Student: The target is the halobacterial heat-shock protein Hsp20: MTLREIGRSVGGAVLERIGRAASKVQESKPLPADVLESDDAYLVVFDAPGATGSDVQVRYADGAVLVRIDRFRDFREGYEMLFPGRGLSLDGRADLPADAVVDAEEASATLTEHGTLQVRVPKRTEQPTEADSQPAET

The starting nanobody, numbered sequentially, is: QVKLEESGGGLVQAGGSLRLSCAASGSISSINNMGWFRQAPGKEREFVADIMKSISFKYYADSVKGRFTIYRDNYKNTVYLQMNSLKPEDTAVYYCNAKEYGSRDGYWGQGTQVTVSS

Predicted complex (target, then binder):
């Protein structure tokens, strides 16, 4: 085994380790988000790089919109992974204003072709509960 | 610890309809979303549809969009897949999947066969 072969072998292992570290750094950072407000809703816009809808989880909890992206590296026939630098499990959290009163069950989401995840959270209108009115059930 | 039981599969002619059901039981309070995957003989399992438990978010594979509708009954902890305008290409074993928030793997049912004859 030549010094060149040893150096090349060590360099390859180092590159893979550096790539996995970069992946973990990305995974440790929350997805960037904007929070917008209109007369009747809040809109939260997350960066959602490389996500398809089957990779996405969304929920509303404790005054915040929570998102999770669990993506995979596709197998690429004829290629070898040298630097696995992309994060696979990504998280985002966006707190709404502390005084927000929302109808979380009517919240909806859209994943755009531009790689953003848009979550609309309607404001709740203050109304008395009617005895003859009930949540829709199916 | 979550158990999923699929039903509603069967044989149907092309252009017909079926409705699949998936009932969840056990430690279900942690489930965030439920959905359907399918696997035809000799092919890899592919995504069909997914629905969030607590917000209005549904997602469909392109191959079924406009023909299939996923919906839920949170009281019964059941998710349904209404399949309309069925094609022979829809023939597969359909699997229910349930995932906790932040989990990649989730829980799987045993599958139900759907066969669409030409």
């Amino acid at each position: 085994m030549t010094l060149r072969e040893i150096g090349r072998s060590v360099g390859g292992a180092v590159l893979e380790r550096i790539g996995r570290a970069a992946s973990k750094v990305q995974e440790s950072k929350p997805l960037p988000a904007d929070v917008l407000e209109s007369d009747d809703a809040y809109l939260v816009v997350f960066d959602a790089p490389g996500a398809t809808g089957s990779d996405v989880q969304v929920r509303y909890a404790d005054g915040a919109v929570l998102v999770r992206i669990d993506r995979f590296r596709d197998f690429r026939e004829g290629y070898e992974m040298l630097f696995p630098g992309r994060g696979l499990s990504l998280d985002g959290r966006a707190d709404l204003p502390a005084d927000a009163v929302v109808d979380a069950e009517e919240a909806s989401a859209t994943l755009t072709e531009h790689g953003t995840l848009q979550v609309r959270v309607p404001k709740r209108t203050e109304q008395p509960t009617e005895a003859d009115s009930q949540p829709a059930e199916t | 610890q979550v158990k999923l039981e699929e039903s509603g599969g069967g044989l149907v002619q092309a252009g017909g309809s079926l409705r699949l059901s998936c009932a969840a039981s056990g430690s279900i309070s942690s489930i965030n979303n439920m959905g359907w995957f399918r696997q035809a003989p000799g092919k890899e399992r592919e995504f069909v549809a997914d629905i969030m438990k607590s917000i209005s978010f549904k997602y469909y594979a392109d191959s079924v969009k406009g023909r299939f509708t996923i919906y839920r009954d949170n009281y019964k902890n059941t998710v349904y897949l209404q399949m309309n305008s069925l094609k022979p290409e829809d023939t597969a074993v359909y699997y229910c999947n349930a995932k906790e928030y932040g989990s990649r793997d989730g829980y799987w049912g045993q599958g139900t066969q759907v066969t669409v004859s030409s």

All structures and binding effects here are computed, not measured.

The first trial combines Ser56Val and Tyr101Glu. Binder Ser56 pairs backbones with target Ala107 and touches Ser108, while binder Tyr101 lies against target Gln57, Arg59 and residues 66–68. What happens?

Tutor: The modelled interaction gets far weaker, with no reliable placement of the binder. Losing the broad ring may matter, though either mutation could be responsible. The starting design remains the parent.

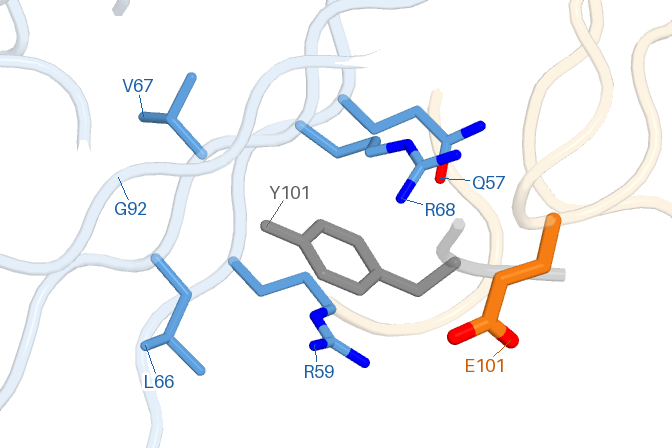
Tyr101Glu near target Gln57, Arg59 and Leu66, with old side chains gray, new ones orange and the target blue. Throughout, dashed lines are the polar contacts of just the one model drawn; the text counts only contacts that most of the models share.

Student: What about Ser54Asn with Tyr59Trp? In CDR2, Ser54 only grazes the target, and Tyr59 rests on target Gly53.

Tutor: The modelled interface improves, making this the parent. Asn54 stays peripheral, but Trp59 covers target Gly53, Ser54 and Leu111, and the binder's Ile55 and Phe57 gain contacts. Broader packing plausibly helps, though neither mutation is isolated.

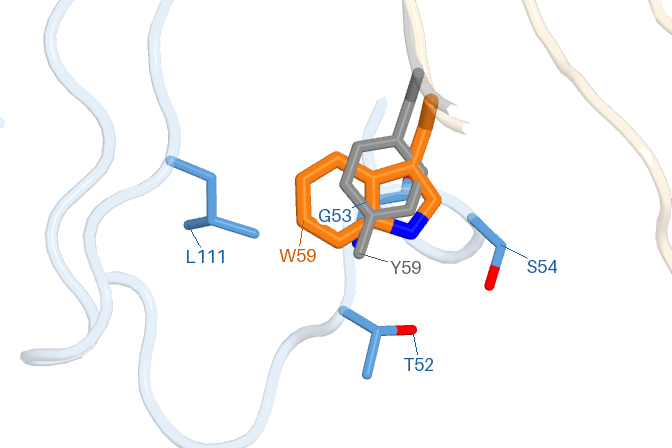
Tyr59Trp beside target Gly53, Ser54 and Leu111.

Student: Next come Phe57Ile and Gly102Tyr. Binder Phe57 contacts target Gly53, Val56 and residues 109–111; Gly102's backbone hydrogen-bonds to target Gln57.

Tutor: This variant is predicted to bind much worse. Ile57 reaches only target Val58, Ser108 and Ala109, Tyr102 loses the hydrogen bond, and binder Ser56 loses its backbone pairing. Isoleucine may be too short to replace the ring.

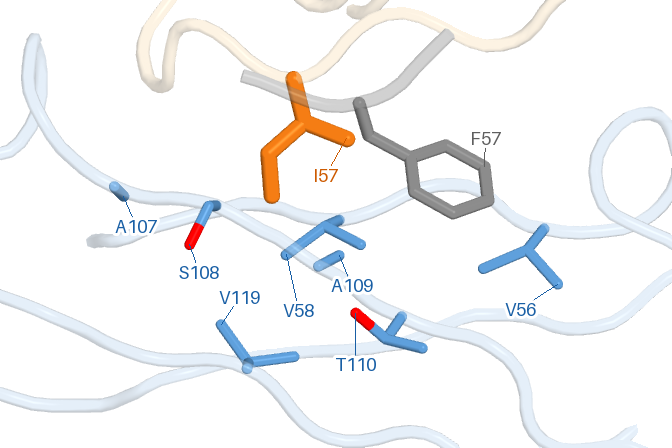
Phe57Ile among target Val56, Val58 and Ala109.

Student: And Ile55Arg with Gly102Glu? Binder Ile55 sits against target Val58, Ala107 and Ser108, and Gly102 bonds to target Gln57.

Tutor: The modelled interface deteriorates sharply and the binder shifts. Arg55 finds no stable contact, Glu102 merely brushes target Arg68, and Ser56's pairing disappears. A charged side chain probably suits Ile55's largely nonpolar patch poorly.

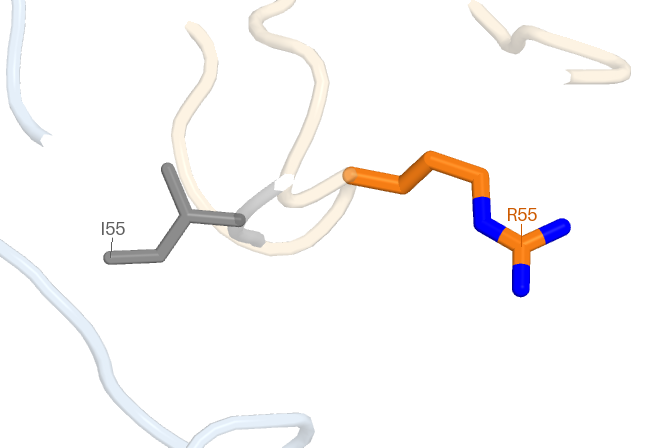
Ile55Arg, with the old binder overlaid on the new pose and no target residue near enough to draw.

Student: How about Trp59Thr and Tyr101Phe? Binder Trp59 covers target Gly53, Ser54 and Leu111. Tyr101, besides packing, hydrogen-bonds to the backbone of target Val67 and Arg68.

Tutor: The pair is predicted to be beneficial and becomes the parent. Thr59 hydrogen-bonds to target Gly53's backbone, and Phe101 keeps all the tyrosine's packing, suggesting that the hydroxyl is dispensable. Binder Met52 and Phe57 now reach target Val58, and Phe57 adds Leu117, so the smaller threonine may let CDR2 settle more closely.

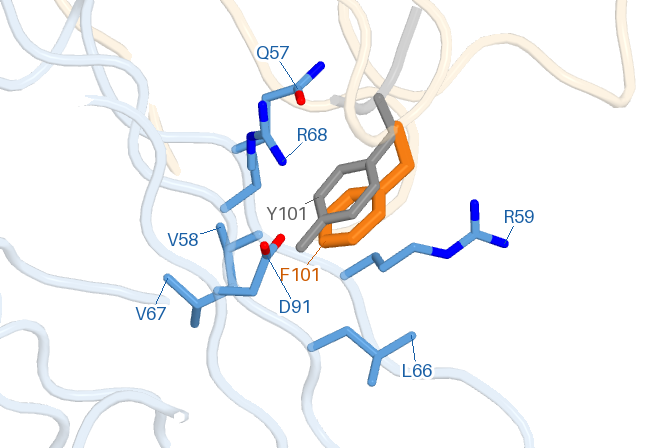
Tyr101Phe against target Gln57, Arg59, Leu66 and Arg68.

Student: Then Thr59Tyr with Lys99Arg? Binder Thr59 holds target Gly53 and Ser54, while Lys99 hardly reaches target Gln57.

Tutor: The modelled interaction gets weaker. Arg99 packs against target Gln57, but Tyr59 keeps only a contact with Gly53, without the hydrogen bond. That loss may outweigh the gain.

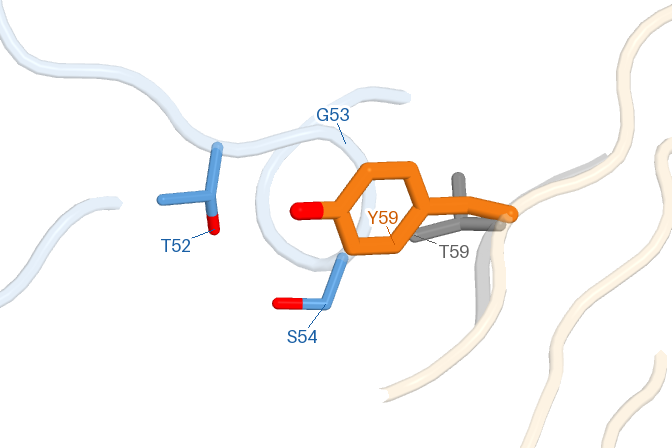
Thr59Tyr beside target Thr52, Gly53 and Ser54.

Student: What of Phe57Lys and Arg104Ser? Binder Phe57 nestles among target Val56, Val58, Leu117 and residues 109–111. Arg104 forms a salt bridge with target Asp70 and a hydrogen bond with Ser89.

Tutor: Together they are predicted to be deleterious. Lys57 bonds to target Gly53's backbone but packs only against Val56 and Ala109. Ser104 still touches Asp70, without either polar link. Both hydrophobic burial and charge pairing shrink, and either could explain the decline.

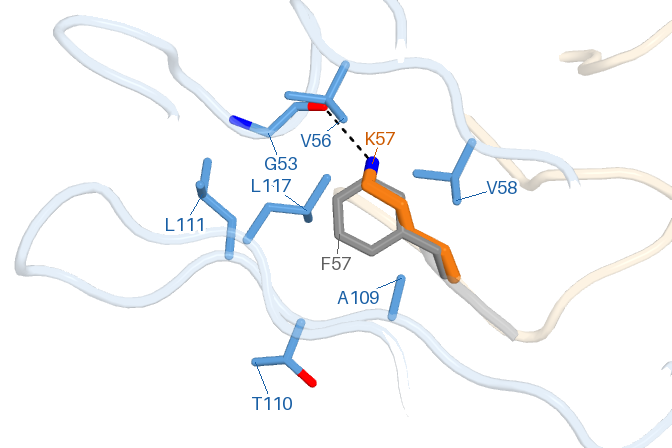
Phe57Lys among target Gly53, Val56 and Ala109.

Student: Suppose we take Ser56Asp and Phe57Trp. Binder Ser56 now pairs backbones with target Ala107 and Ala109, and Phe57 fills its hydrophobic site.

Tutor: This is predicted to bind worse. Asp56 loses the Ala109 pairing and approaches target Glu106, which probably repels it. Trp57 bonds to Ala109's backbone but gives up Thr110 and Leu111, while binder Thr59 loses its hydrogen bond.

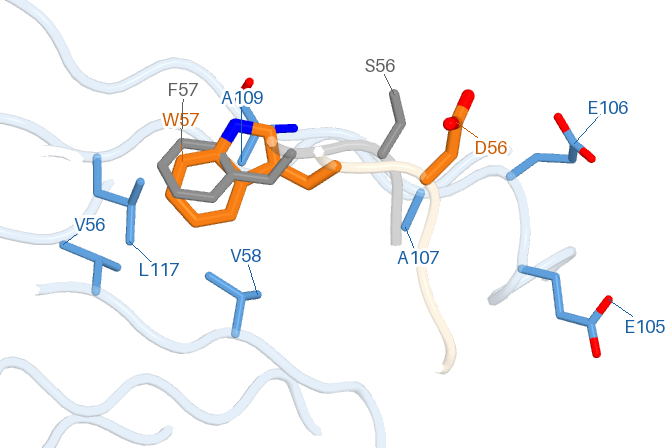
Phe57Trp and Ser56Asp near target Val58, Glu106 and Ala109.

Student: And Asn33Thr with Thr59Leu? Binder Asn33, in CDR1, hydrogen-bonds to target Gln57, and Thr59 to target Gly53.

Tutor: The modelled interface deteriorates greatly. Thr33 preserves the Gln57 bond, but Leu59 only touches Gly53, and binder Gly102 lets go of Gln57. Leucine's lack of a hydroxyl may contribute, although new contacts elsewhere leave the size of the drop unexplained.

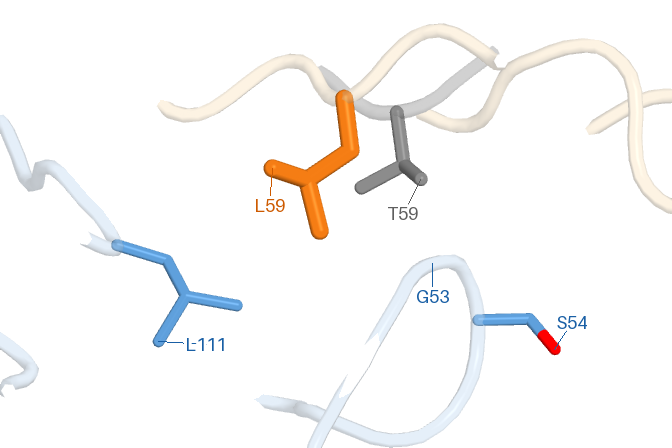
Thr59Leu near target Gly53, Ser54 and Leu111.

Student: What if Thr59Tyr accompanies Phe101Pro? Binder Thr59 bonds to target Gly53, and Phe101 spans target Gln57, Arg59 and residues 66–68.

Tutor: Predicted binding is far worse, with no dependable pose. Tyr59 allowed a pose earlier, so suspicion falls on proline, which removes the aromatic ring and constrains CDR3.

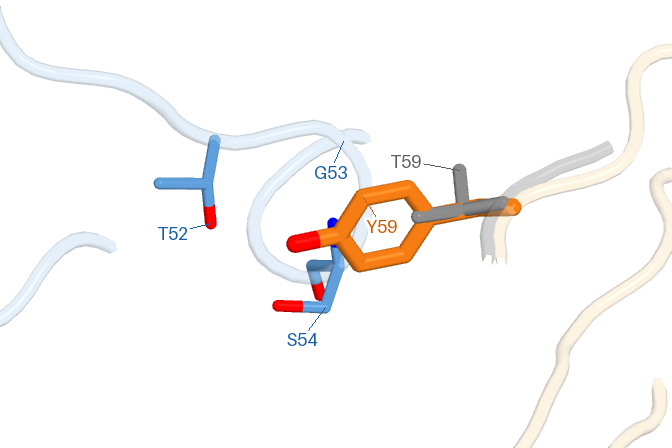
Thr59Tyr near target Gly53 and Ser54, overlaid on the parent's pose.

Student: How do Phe101Asp and Arg104Glu fare? Binder Phe101 lies between target Arg59 and Arg68, and Arg104 pairs with target Asp70.

Tutor: They are predicted to be strongly deleterious, leaving the binder's position uncertain. Glu104 would face a like charge, and Asp101 offers little packing surface.

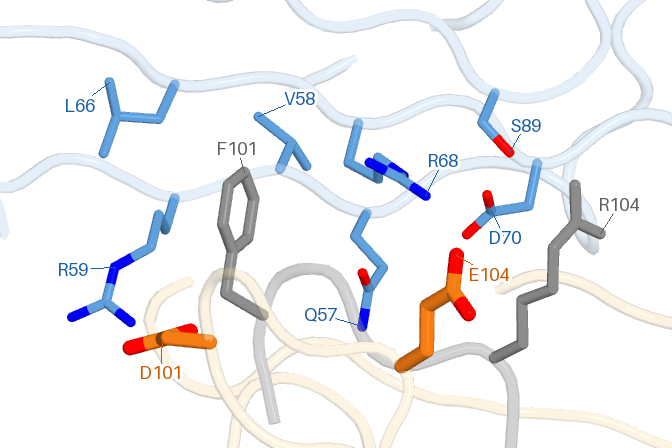
Phe101Asp and Arg104Glu near target Arg59, Arg68 and Asp70, overlaid on the parent's pose.

Student: And Phe101Asp with Asn33Glu? Both original binder residues contact target Gln57.

Tutor: The modelled interaction gets much weaker, again without a trustworthy pose. The target's nearby arginines might seem to invite an acid, but every variant with one at 101 fares badly. They may instead serve as a surface for the ring.

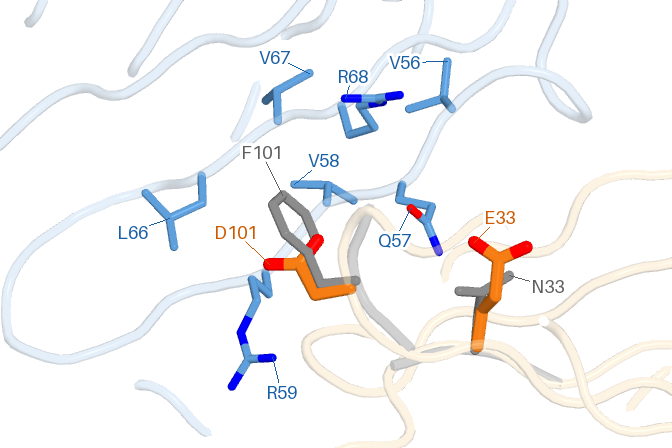
Phe101Asp and Asn33Glu near target Gln57 and Arg59, overlaid on the parent's pose.

Student: What about Phe101Ile and Gly102Arg? These replace the binder ring against target Leu66 and the glycine bonded to target Gln57.

Tutor: The variant is predicted to bind far worse, and no convincing complex emerges. Hydrophobicity alone may not suffice at 101, or Arg102 may be unwelcome near target Arg68.

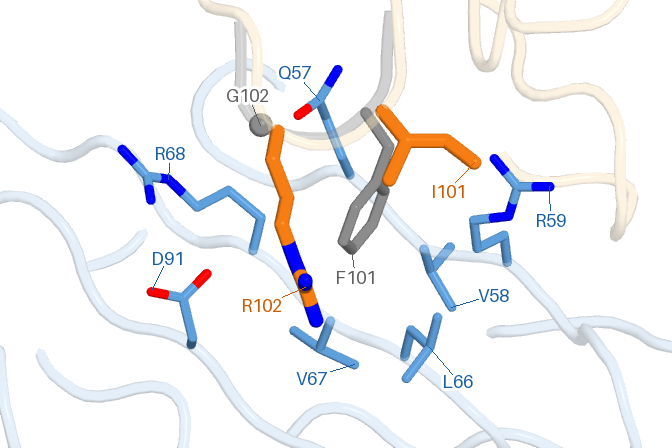
Phe101Ile and Gly102Arg near target Gln57, Leu66 and Arg68, overlaid on the parent's pose.

Student: Next are Phe57Leu and Glu100Phe. Binder Phe57 reaches across target Val56, Val58 and Leu117, while Glu100's backbone bonds to target Gln57.

Tutor: The modelled interface deteriorates markedly. Phe100 keeps that backbone bond, but Leu57 retains only target Ala109. An underfilled hydrophobic site is the likelier cause.

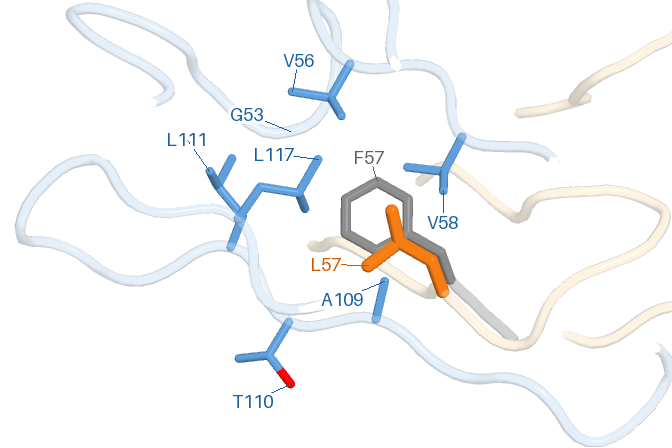
Phe57Leu among target Val56, Val58, Ala109 and Leu117.

Student: And Ser56Gly with Gly102Ser? Binder Ser56 pairs with the target backbone and touches Ser108; Gly102 bonds to target Gln57.

Tutor: The modelled interaction gets weaker. Gly56 keeps both backbone bonds but loses Ser108, and Ser102 loses Gln57. No replacement at 102 shows that bond, perhaps because it needs glycine's flexibility.

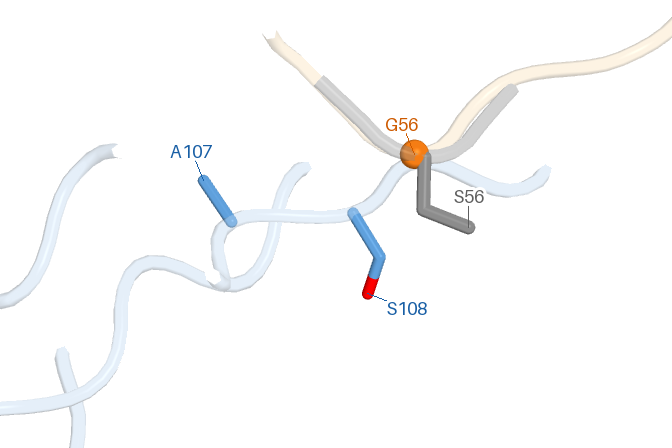
Ser56Gly beside target Ala107 and Ser108.

Student: What about Asn33Thr with Ile55Asn? Binder Asn33 bonds to target Gln57, and Ile55 packs against target Val58, Ala107 and Ser108.

Tutor: The combination is predicted to be highly deleterious. Thr33 keeps its bond, but Asn55 only skims the surface, and binder Ser56 loses its Ala109 pairing. Isoleucine may help hold that stretch against the target, though both Thr33 variants fare poorly, so the blame could be shared.

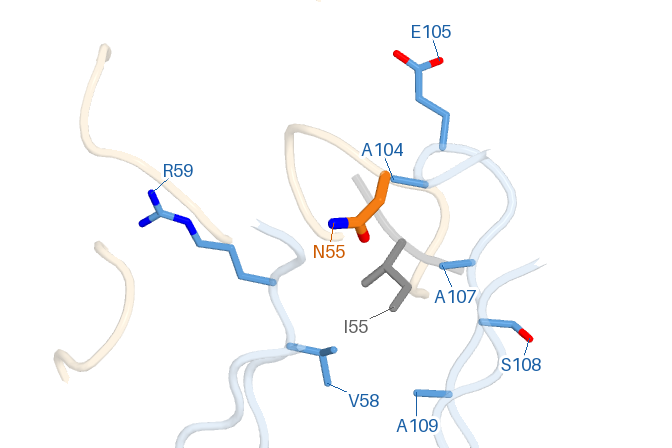
Ile55Asn near target Val58, Ala107 and Ser108.

Student: Which design is best overall?

Tutor: The one carrying Ser54Asn, Tyr59Thr and Tyr101Phe, predicted to bind far better than the start, with a confidently modelled interface: QVKLEESGGGLVQAGGSLRLSCAASGSISSINNMGWFRQAPGKEREFVADIMKNISFKTYADSVKGRFTIYRDNYKNTVYLQMNSLKPEDTAVYYCNAKEFGSRDGYWGQGTQVTVSS

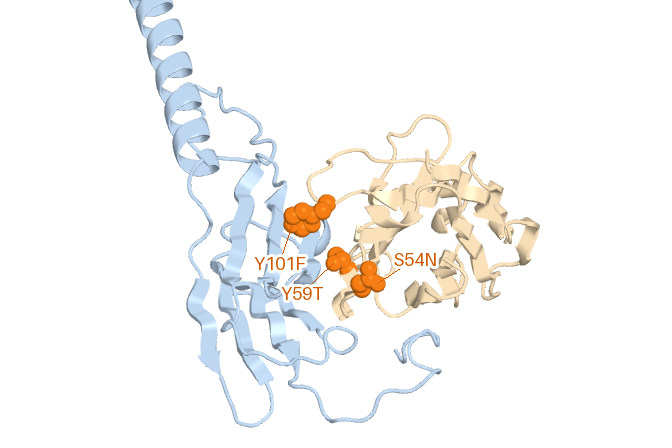
The final complex, with the target pale blue, the binder pale orange and changed side chains as orange spheres.

Student: So what does this target want?

Tutor: The predictions favor two phenylalanines on the binder: Phe57 among target Val56, Val58, Leu111 and Leu117, and Phe101 across Gln57, Arg59 and residues 66–68. They favor hydrophobic Ile55 against target Val58, small neutral Ser56 pairing with Ala107 and Ala109, and Thr59 hydrogen-bonding to Gly53. Binder Asn33 and the backbones of Glu100 and Gly102 hold target Gln57, while Arg104 supplies a positive charge for Asp70.

Since mutations come in pairs, individual effects remain inferences. Still, the predictions argue against removing either ring, polar or charged residues at binder position 55, acids at 56, 101 or 104, and any side chain at 102.